Mutating an antibody Fv against a YlxR family protein

The site on this YlxR family protein, from a Deltaproteobacteria bacterium, poses a problem of mixed charge. Its helices and loops place arginines among acidic residues, with leucines nearby, so a side chain that pairs with one residue may be repelled by the next.

Target sequence: MTRGARAGRTKPSEPQRRCVGCRKVRPRRELLRLVAENGETAPGLGRPGRGCWICRDEGCAREALKRREIPRALKGKAAAPTLDRLLGWMDLGSLDADGGSRLKS

Starting Fv: VH: QVQLQQSGAEVKKPGSSVKVSCKASGGTFSRYVISWVRQAPGQGLEWMGGIIPIFDRTNYAQKFQGRVTITADESTSTAYMELSSLRSEDTAVYYCAQSKLARWYLEYWGKGTLVTVSS VL: SYVLTQPPSASGTPGQRVAISCSGSNSNIGFFYIHWYQQLPGAAPKLLIYSNNNRASGVPDRFSGSNSGTSASLAISRLQSEDEADYYCAATEPGDRSVVFGGGTKVTVL

Co-folded model of the target and the binder:
């Protein structure tokens, strides 16, 4: 059943998505959703349409960018983000405007 | 500034367990990653695992899988590391350290907890 | 799993430059952000350099880091007696969030 010693137990019926970086399946709430917006990649929480999902993890960010997985998953409708922009979105603070909470210092 | 306060030194017998605490202050505990790193006398640093409290998600180094349990209590801003089936080679200083959610460099460190395992 | 290798020791006299290498178990260390930690005798480690070449707060500019793509390096210019410490490089494994440390380098100031 389990694929290893990863934490983050899913509850029954909790939606899951596959990370485009590490390819592992995680609870959706732990992942960053990305969508195409005006030819660019943007955070997609609360926006309509299909997107792709990625762990909030520098390693997953670097792997996805190295393999060009984000433009592929978005059907070529968006340029990949820079690593620094992607990491900023992952730290929870950049997504608050889509209905989540922000990190505050 | 984040400060990490660890529990005091412990002396344990082989076969028992130890639970070390790490209380964070000066930050938003649930949004960070707390890692546990140990250092045997005269040896290098060894990552044991970590927890992301907001997701209640843990990761363990393969070497410690099955013997280590890392937990967090958000209400007290405290992380715990429990190591079971102790052996003499588990004698070490155990550090907690904190990193940002996505960028896993260990930005803040506790002062360490010496655990001595001897018969 | 990925392995980081450091020389076990390095030394210099005050005022000299000392460099510490960090190489990976394959030639693709440039994929990782490499971090460096300093551990003074009897103290906890502290973050020195993050993401290859950024100094942590309060770290003097005589400390610098680099990642050439095939090797990472920590350099200490104008070596001082208080730089005598152990230095560790580290990286995070993609997807697993596991941290890998190098074996450490003891820097001795002669």
């Amino acid at each position: 059943m389990t694929r290893g010693a990863r934490a983050g137990r899913t509850k029954p019926s909790e939606p899951q998505r596959r990370c485009v970086g590490c390819r592992k399946v995680r609870p959706r709430r732990e992942l960053l959703r990305l969508v195409a917006e005006n030819g660019e990649t943007a955070p997609g929480l609360g926006r309509p349409g299909r997107g792709c999902w990625i762990c909030r993890d520098e390693g997953c960010a670097r792997e996805a960018l190295k393999r060009r997985e984000i433009p592929r998953a978005l059907k070529g409708k968006a340029a990949a983000p820079t690593l620094d922009r992607l990491l900023g979105w992952m730290d929870l603070g950049s997504l608050d405007a889509d209905g989540g909470s922000r990190l505050k210092s | 500034q984040v400060q990490l306060q660890q529990s005091g030194a412990e002396v344990k017998k082989p076969g028992s367990s130890v639970k070390v605490s790490c209380k964070a202050s000066g930050g938003t505990f649930s949004r960070y990653v707390i890692s546990w790193v140990r250092q045997a006398p005269g040896q290098g640093l060894e990552w044991m695992g970590g927890i992301i409290p907001i997701f209640d998600r843990t990761n363990y180094a393969q070497k410690f899988q099955g013997r280590v349990t890392i937990t967090a209590d958000e209400s007290t801003s405290t992380a715990y590391m429990e190591l079971s089936s102790l052996r003499s080679e588990d004698t070490a200083v155990y550090y907690c350290a904190q990193s940002k959610l996505a960028r896993w460099y260990l930005e803040y460190w506790g002062k360490g907890t010496l655990v001595t395992v001897s018969s | 799993s990925y392995v980081l290798t450091q020389p076990p020791s390095a030394s210099g006299t005050p005022g000299q430059r000392v460099a510490i290498s960090c190489s990976g178990s394959n030639s693709n260390i440039g994929f990782f952000y490499i971090h460096w930690y300093q551990q003074l005798p009897g103290a906890a480690p502290k973050l020195l350099i993050y993401s290859n070449n950024n100094r942590a707060s309060g770290v003097p500019d005589r400390f610098s880091g680099s990642n050439s793509g095939t090797s990472a390096s920590l350099a200490i210019s104008r070596l001082q007696s208080e730089d005598e410490a152990d230095y560790y490089c580290a990286a995070t494994e993609p997807g697993d969030r596991s941290v890998v440390f190098g074996g450490g380098t003891k820097v001795t100031v002669l």

HC and LC mark the antibody's heavy and light chains, and residues without a chain label belong to the target. Numbering is sequential along each chain. All structures and binding effects here are computed, and none has been tested by experiment. Each variant is compared with the baseline, the best design so far.

LC F31R/N53S leaves predicted affinity about the same. LC Phe31 in CDR-L1 has a backbone hydrogen bond with Arg62, whereas the arginine finds no lasting partner. LC position 53 has no stable contact either way. The starting design remains the baseline.

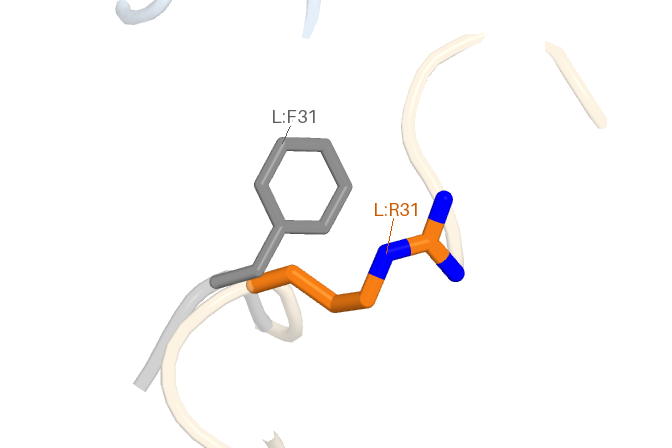
LC F31R, with the old binder overlaid on the new pose and no target residue near enough to draw; close-ups show old side chains gray, new ones orange and target residues blue. The close-ups each come from a single predicted structure, whose polar contacts are dashed; the description keeps to bonds found in a majority of the models.

With HC F55K/D56Q/T58I and LC F31E, predicted binding is far weaker. HC Phe55 in CDR-H2 normally rests against Glu30 and Arg56, while HC positions 56 and 58 make no lasting contact. Losing the ring may matter, but the variant cannot be placed reliably, so the cause is uncertain.

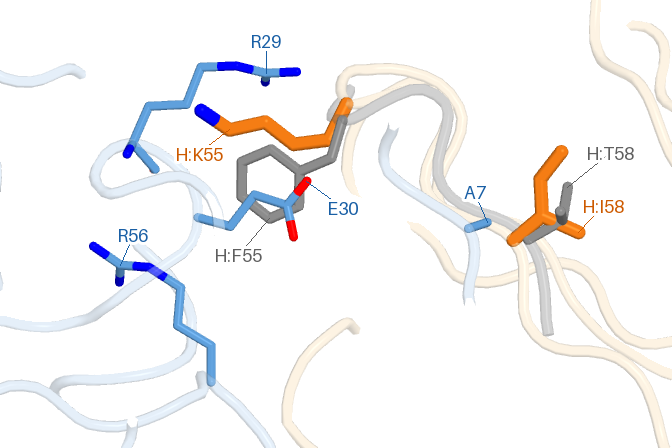
HC F55K/T58I overlaid on the baseline pose, with target Arg29, Glu30 and Arg56.

HC T28Y makes no appreciable difference to predicted binding. The pose shifts, but neither threonine nor tyrosine at this CDR-H1 position engages the target, and the mutation is dropped.

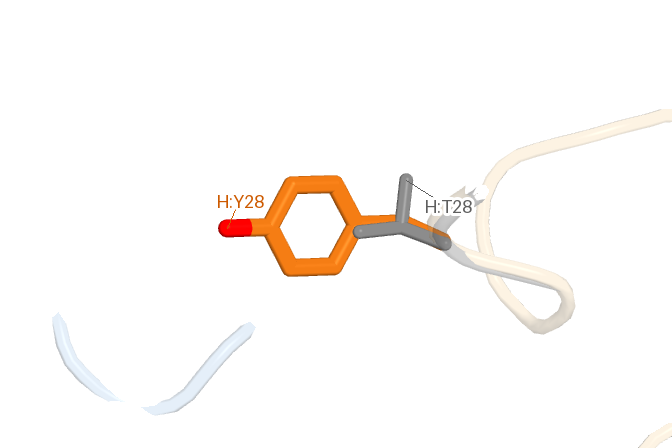
HC T28Y, with the old binder overlaid on the new pose and no target residue in range.

Combining HC F55Y/R57K with LC Y33D/P94T decreases predicted affinity. LC Tyr33 in CDR-L1 lies against Glu58, Arg62 and Leu83; aspartate gives up that packing and brings a negative charge near Glu58, a plausible penalty. The other changes look milder in the shifted pose. HC Tyr55 trades packing for a hydrogen bond to Arg56, HC Lys57 keeps the salt bridge to Glu30, and LC Thr94 touches Cys60 as well as Gly59.

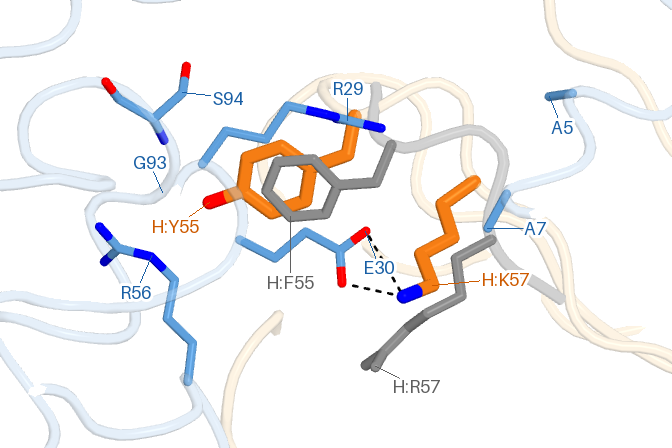
HC F55Y/R57K with target Arg29, Glu30 and Arg56.

HC K100Y/R103I with LC Y33N/R97D is predicted to destabilize the complex. In the baseline, HC Arg103 of CDR-H3 lies against Leu87 and pairs with Asp91. The variant docks differently, with HC Tyr100 and HC Ile103 against Arg85 and Trp89, and LC Asn33 hydrogen bonded to Asp91. LC position 97 loses its bond to the Arg56 backbone. The new contacts apparently do not make up for the old.

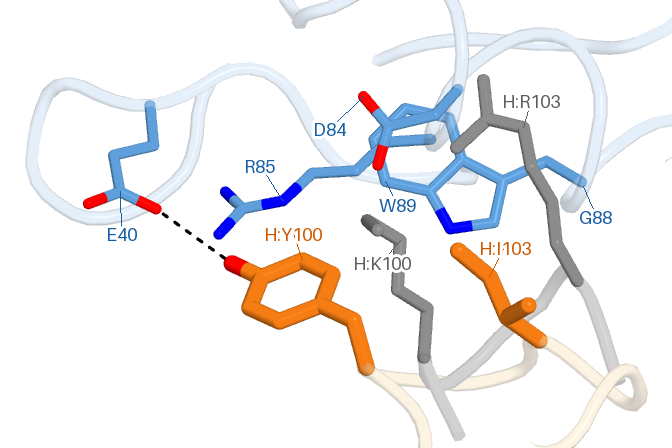
HC K100Y/R103I with target Glu40, Arg85 and Trp89, the old binder overlaid on the new pose.

With LC F31R/N53S/T92S/S98V, predicted affinity increases, and this variant becomes the baseline. LC Arg31 keeps the backbone hydrogen bond with Arg62 and the other three positions have no stable partner, so the contacts do not explain the gain. Since LC F31R/N53S alone is neutral, the added pair may help by shaping CDR-L3.

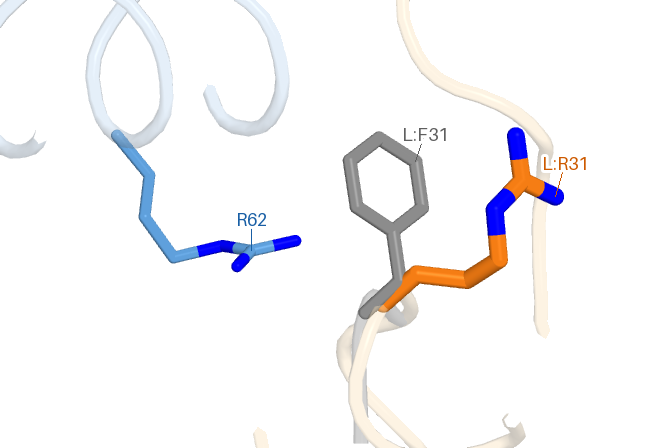
LC F31R beside target Arg62, the old binder overlaid on the new pose.

LC D96S is predicted to stabilize the complex and is carried forward. This CDR-L3 position gives up a salt bridge to Lys24, which serine only grazes. As the pose shifts, LC Pro94 gains packing against Glu63, and LC Arg97 leaves the Arg56 backbone to sit by Arg26 and pair with Glu30. The aspartate's bridge may not have repaid the cost of shedding water, or it may have held the loop in a poorer position.

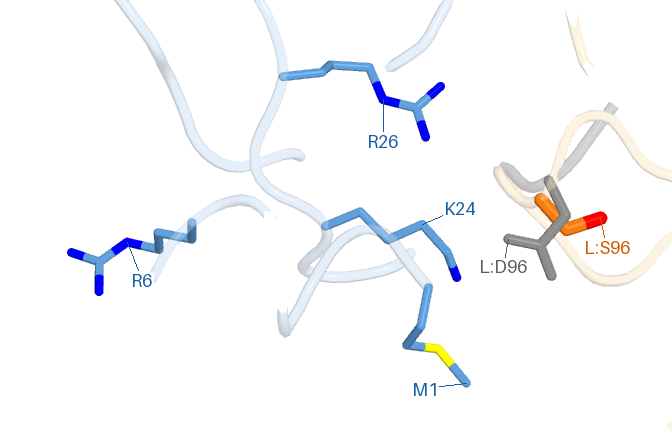
LC D96S with target Lys24 and Arg26.

HC F55L/R57G with LC P94F/R97Q sharply decreases predicted affinity. Both replaced arginines form salt bridges to Glu30, and neither glycine nor glutamine takes over. HC Leu55 loses the packing against Arg56, and LC Phe94 that against Cys60. Stripping Glu30 of both partners is a likely contributor, though the mutations cannot be separated.

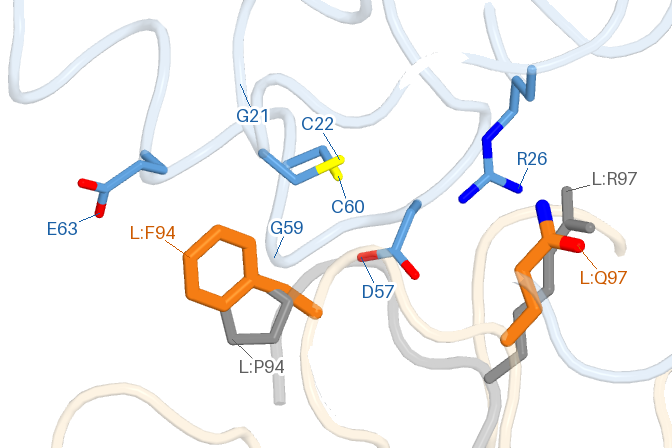
LC P94F/R97Q with target Arg26, Gly59, Cys60 and Glu63.

The LC Y33R/S96D variant is less likely to bind, by the model. In the current baseline, LC Tyr33 contacts Gly59 and Arg62 and hydrogen bonds to Glu63. Arginine still reaches Arg62 but sets like charges together. LC Asp96 restores the Lys24 bridge, yet reverses a favorable mutation, so either change could account for the loss.

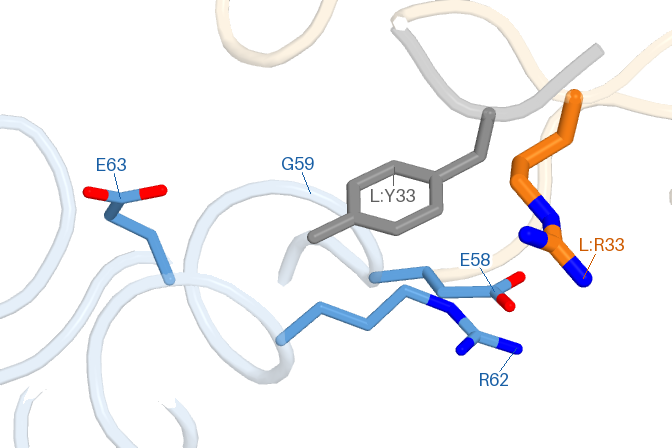
LC Y33R with target Glu58, Gly59, Arg62 and Glu63.

For HC I54T with LC Y33F/S51D/G95D, predicted binding is much weaker. No dependable pose emerges, so only the old contacts offer clues. HC Ile54 touches Leu95, and phenylalanine lacks the hydroxyl of LC Tyr33. LC Ser51 hydrogen bonds to Glu58, and the LC Gly95 backbone to Arg26 and Asp57, so both new aspartates could face acidic neighbors.

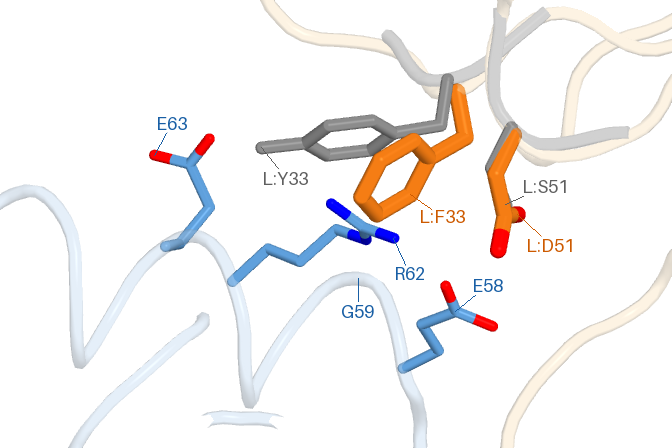
LC Y33F/S51D overlaid on the baseline pose, with target Glu58, Arg62 and Glu63.

HC R103K with LC P94F makes the antibody far less likely to bind, by the model, and leaves its placement uncertain. Lysine keeps the charge but may not reproduce arginine's fit against Leu87 and Asp91. Phenylalanine replaces a compact proline that contacts Gly59, Cys60 and Glu63 and may stiffen CDR-L3.

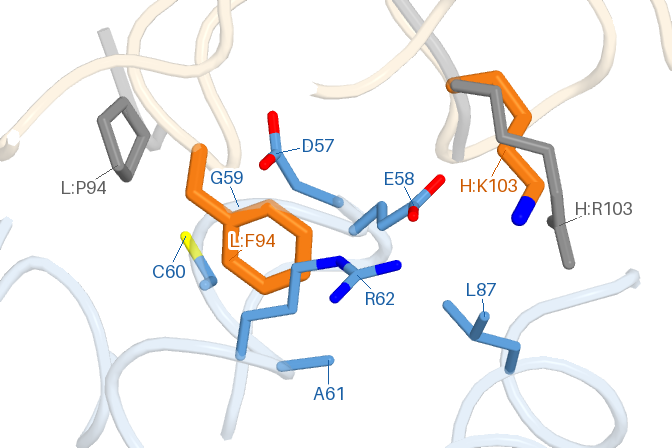
HC R103K and LC P94F overlaid on the baseline pose, with target Gly59, Cys60 and Leu87.

HC I54L/R103I is predicted to destabilize the complex greatly. Isoleucine cannot form the Asp91 salt bridge, and leucine changes the shape presented to Leu95. The lost charge seems the larger change, but there is no trustworthy pose to confirm it.

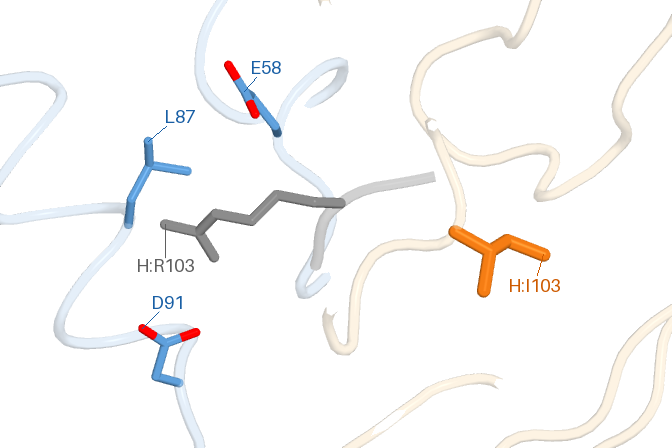
HC R103I overlaid on the baseline pose, with target Glu58, Leu87 and Asp91.

With HC W104N and LC G95A, predicted affinity decreases. The LC Ala95 backbone keeps the hydrogen bond to Arg26 but loses the one to Asp57, suggesting that this turn suits glycine's small size and flexibility. HC position 104 only brushes Asp57 before and after, though the tryptophan could be supporting CDR-H3.

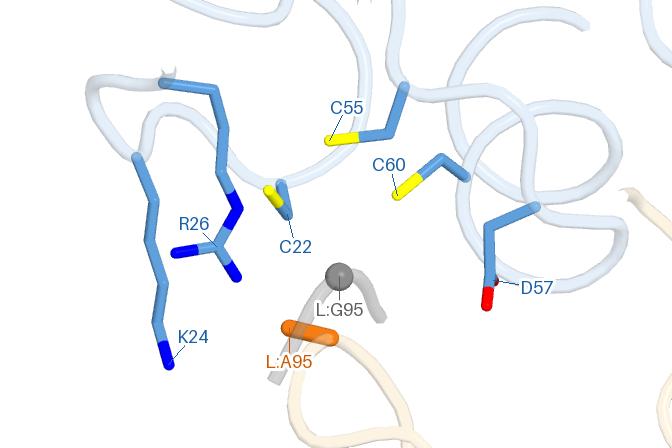
LC G95A with target Arg26, Asp57 and Cys60.

HC R57Y with LC I34V gives stronger predicted binding and becomes the baseline. HC Arg57 pairs with Glu30 but also sits near Arg29. Tyrosine has no persistent contact, nor does either residue at LC position 34. Relieving repulsion while LC Arg97 still serves Glu30 may help, but the pose shifts and neither mutation is tested alone.

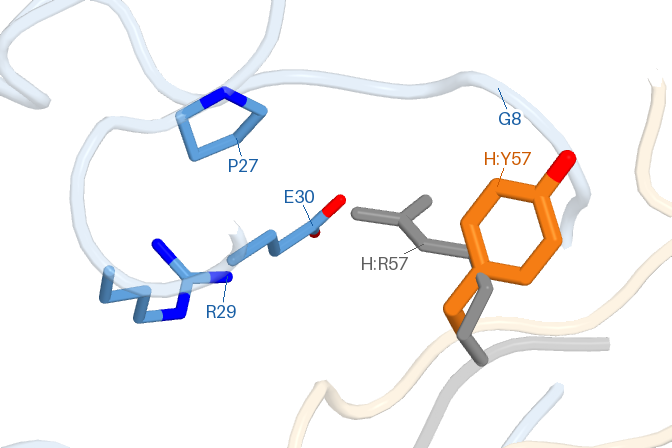
HC R57Y with target Pro27, Arg29 and Glu30.

HC Y57N with LC R97N weakens predicted binding. LC Asn97 loses arginine's packing against Arg26 and its salt bridge to Glu30. HC Asn57 gains a hydrogen bond to Glu30, but this neutral partner appears to be an inadequate substitute.

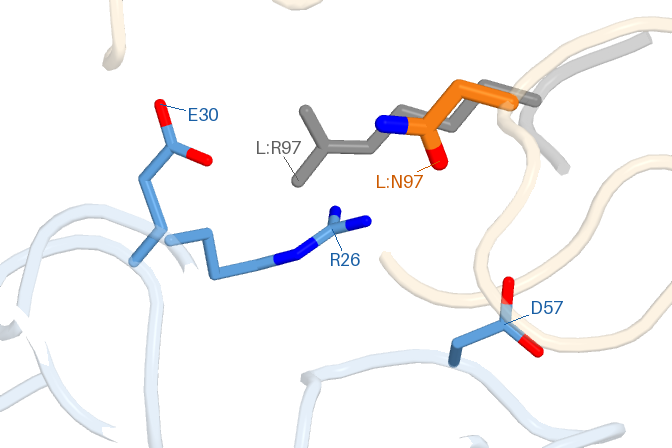
LC R97N with target Arg26, Glu30 and Asp57.

The best design carries HC R57Y and LC F31R/I34V/N53S/T92S/D96S/S98V. Its predicted binding is far stronger than that of the start, and its interface is modeled with confidence.

Final Fv: VH: QVQLQQSGAEVKKPGSSVKVSCKASGGTFSRYVISWVRQAPGQGLEWMGGIIPIFDYTNYAQKFQGRVTITADESTSTAYMELSSLRSEDTAVYYCAQSKLARWYLEYWGKGTLVTVSS VL: SYVLTQPPSASGTPGQRVAISCSGSNSNIGRFYVHWYQQLPGAAPKLLIYSNSNRASGVPDRFSGSNSGTSASLAISRLQSEDEADYYCAASEPGSRVVVFGGGTKVTVL

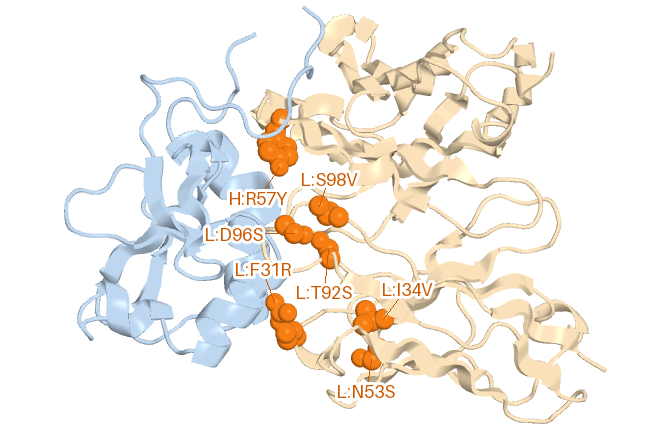
The final complex, with the target pale blue, the antibody pale orange and the mutated side chains as orange spheres.

The predictions favor an interface built on arginine at HC 103 for Leu87 and Asp91, arginine at LC 97 for Glu30, and tyrosine at LC 33 against Glu58 and Arg62. Around these, they favor phenylalanine at HC 55, a small hydrogen bond donor at LC 51, and proline and glycine at LC 94 and 95 to fit the stretch from Asp57 to Glu63. These preferences are inferred from variants with several mutations. In the final model, HC Leu101 and HC Ala102 add nonpolar packing, while HC Arg31 and HC Glu74 pair with Asp96 and Arg3, respectively; none of these is varied.

The predictions disfavor charge at LC 33, new acids near Asp57 and Glu58, and leaving Glu30 or Asp91 without a positive partner. Not every salt bridge appears worth keeping, however: the best model has serine at LC 96 and tyrosine at HC 57, both uncharged, where the start has charged residues beside the target's basic cluster.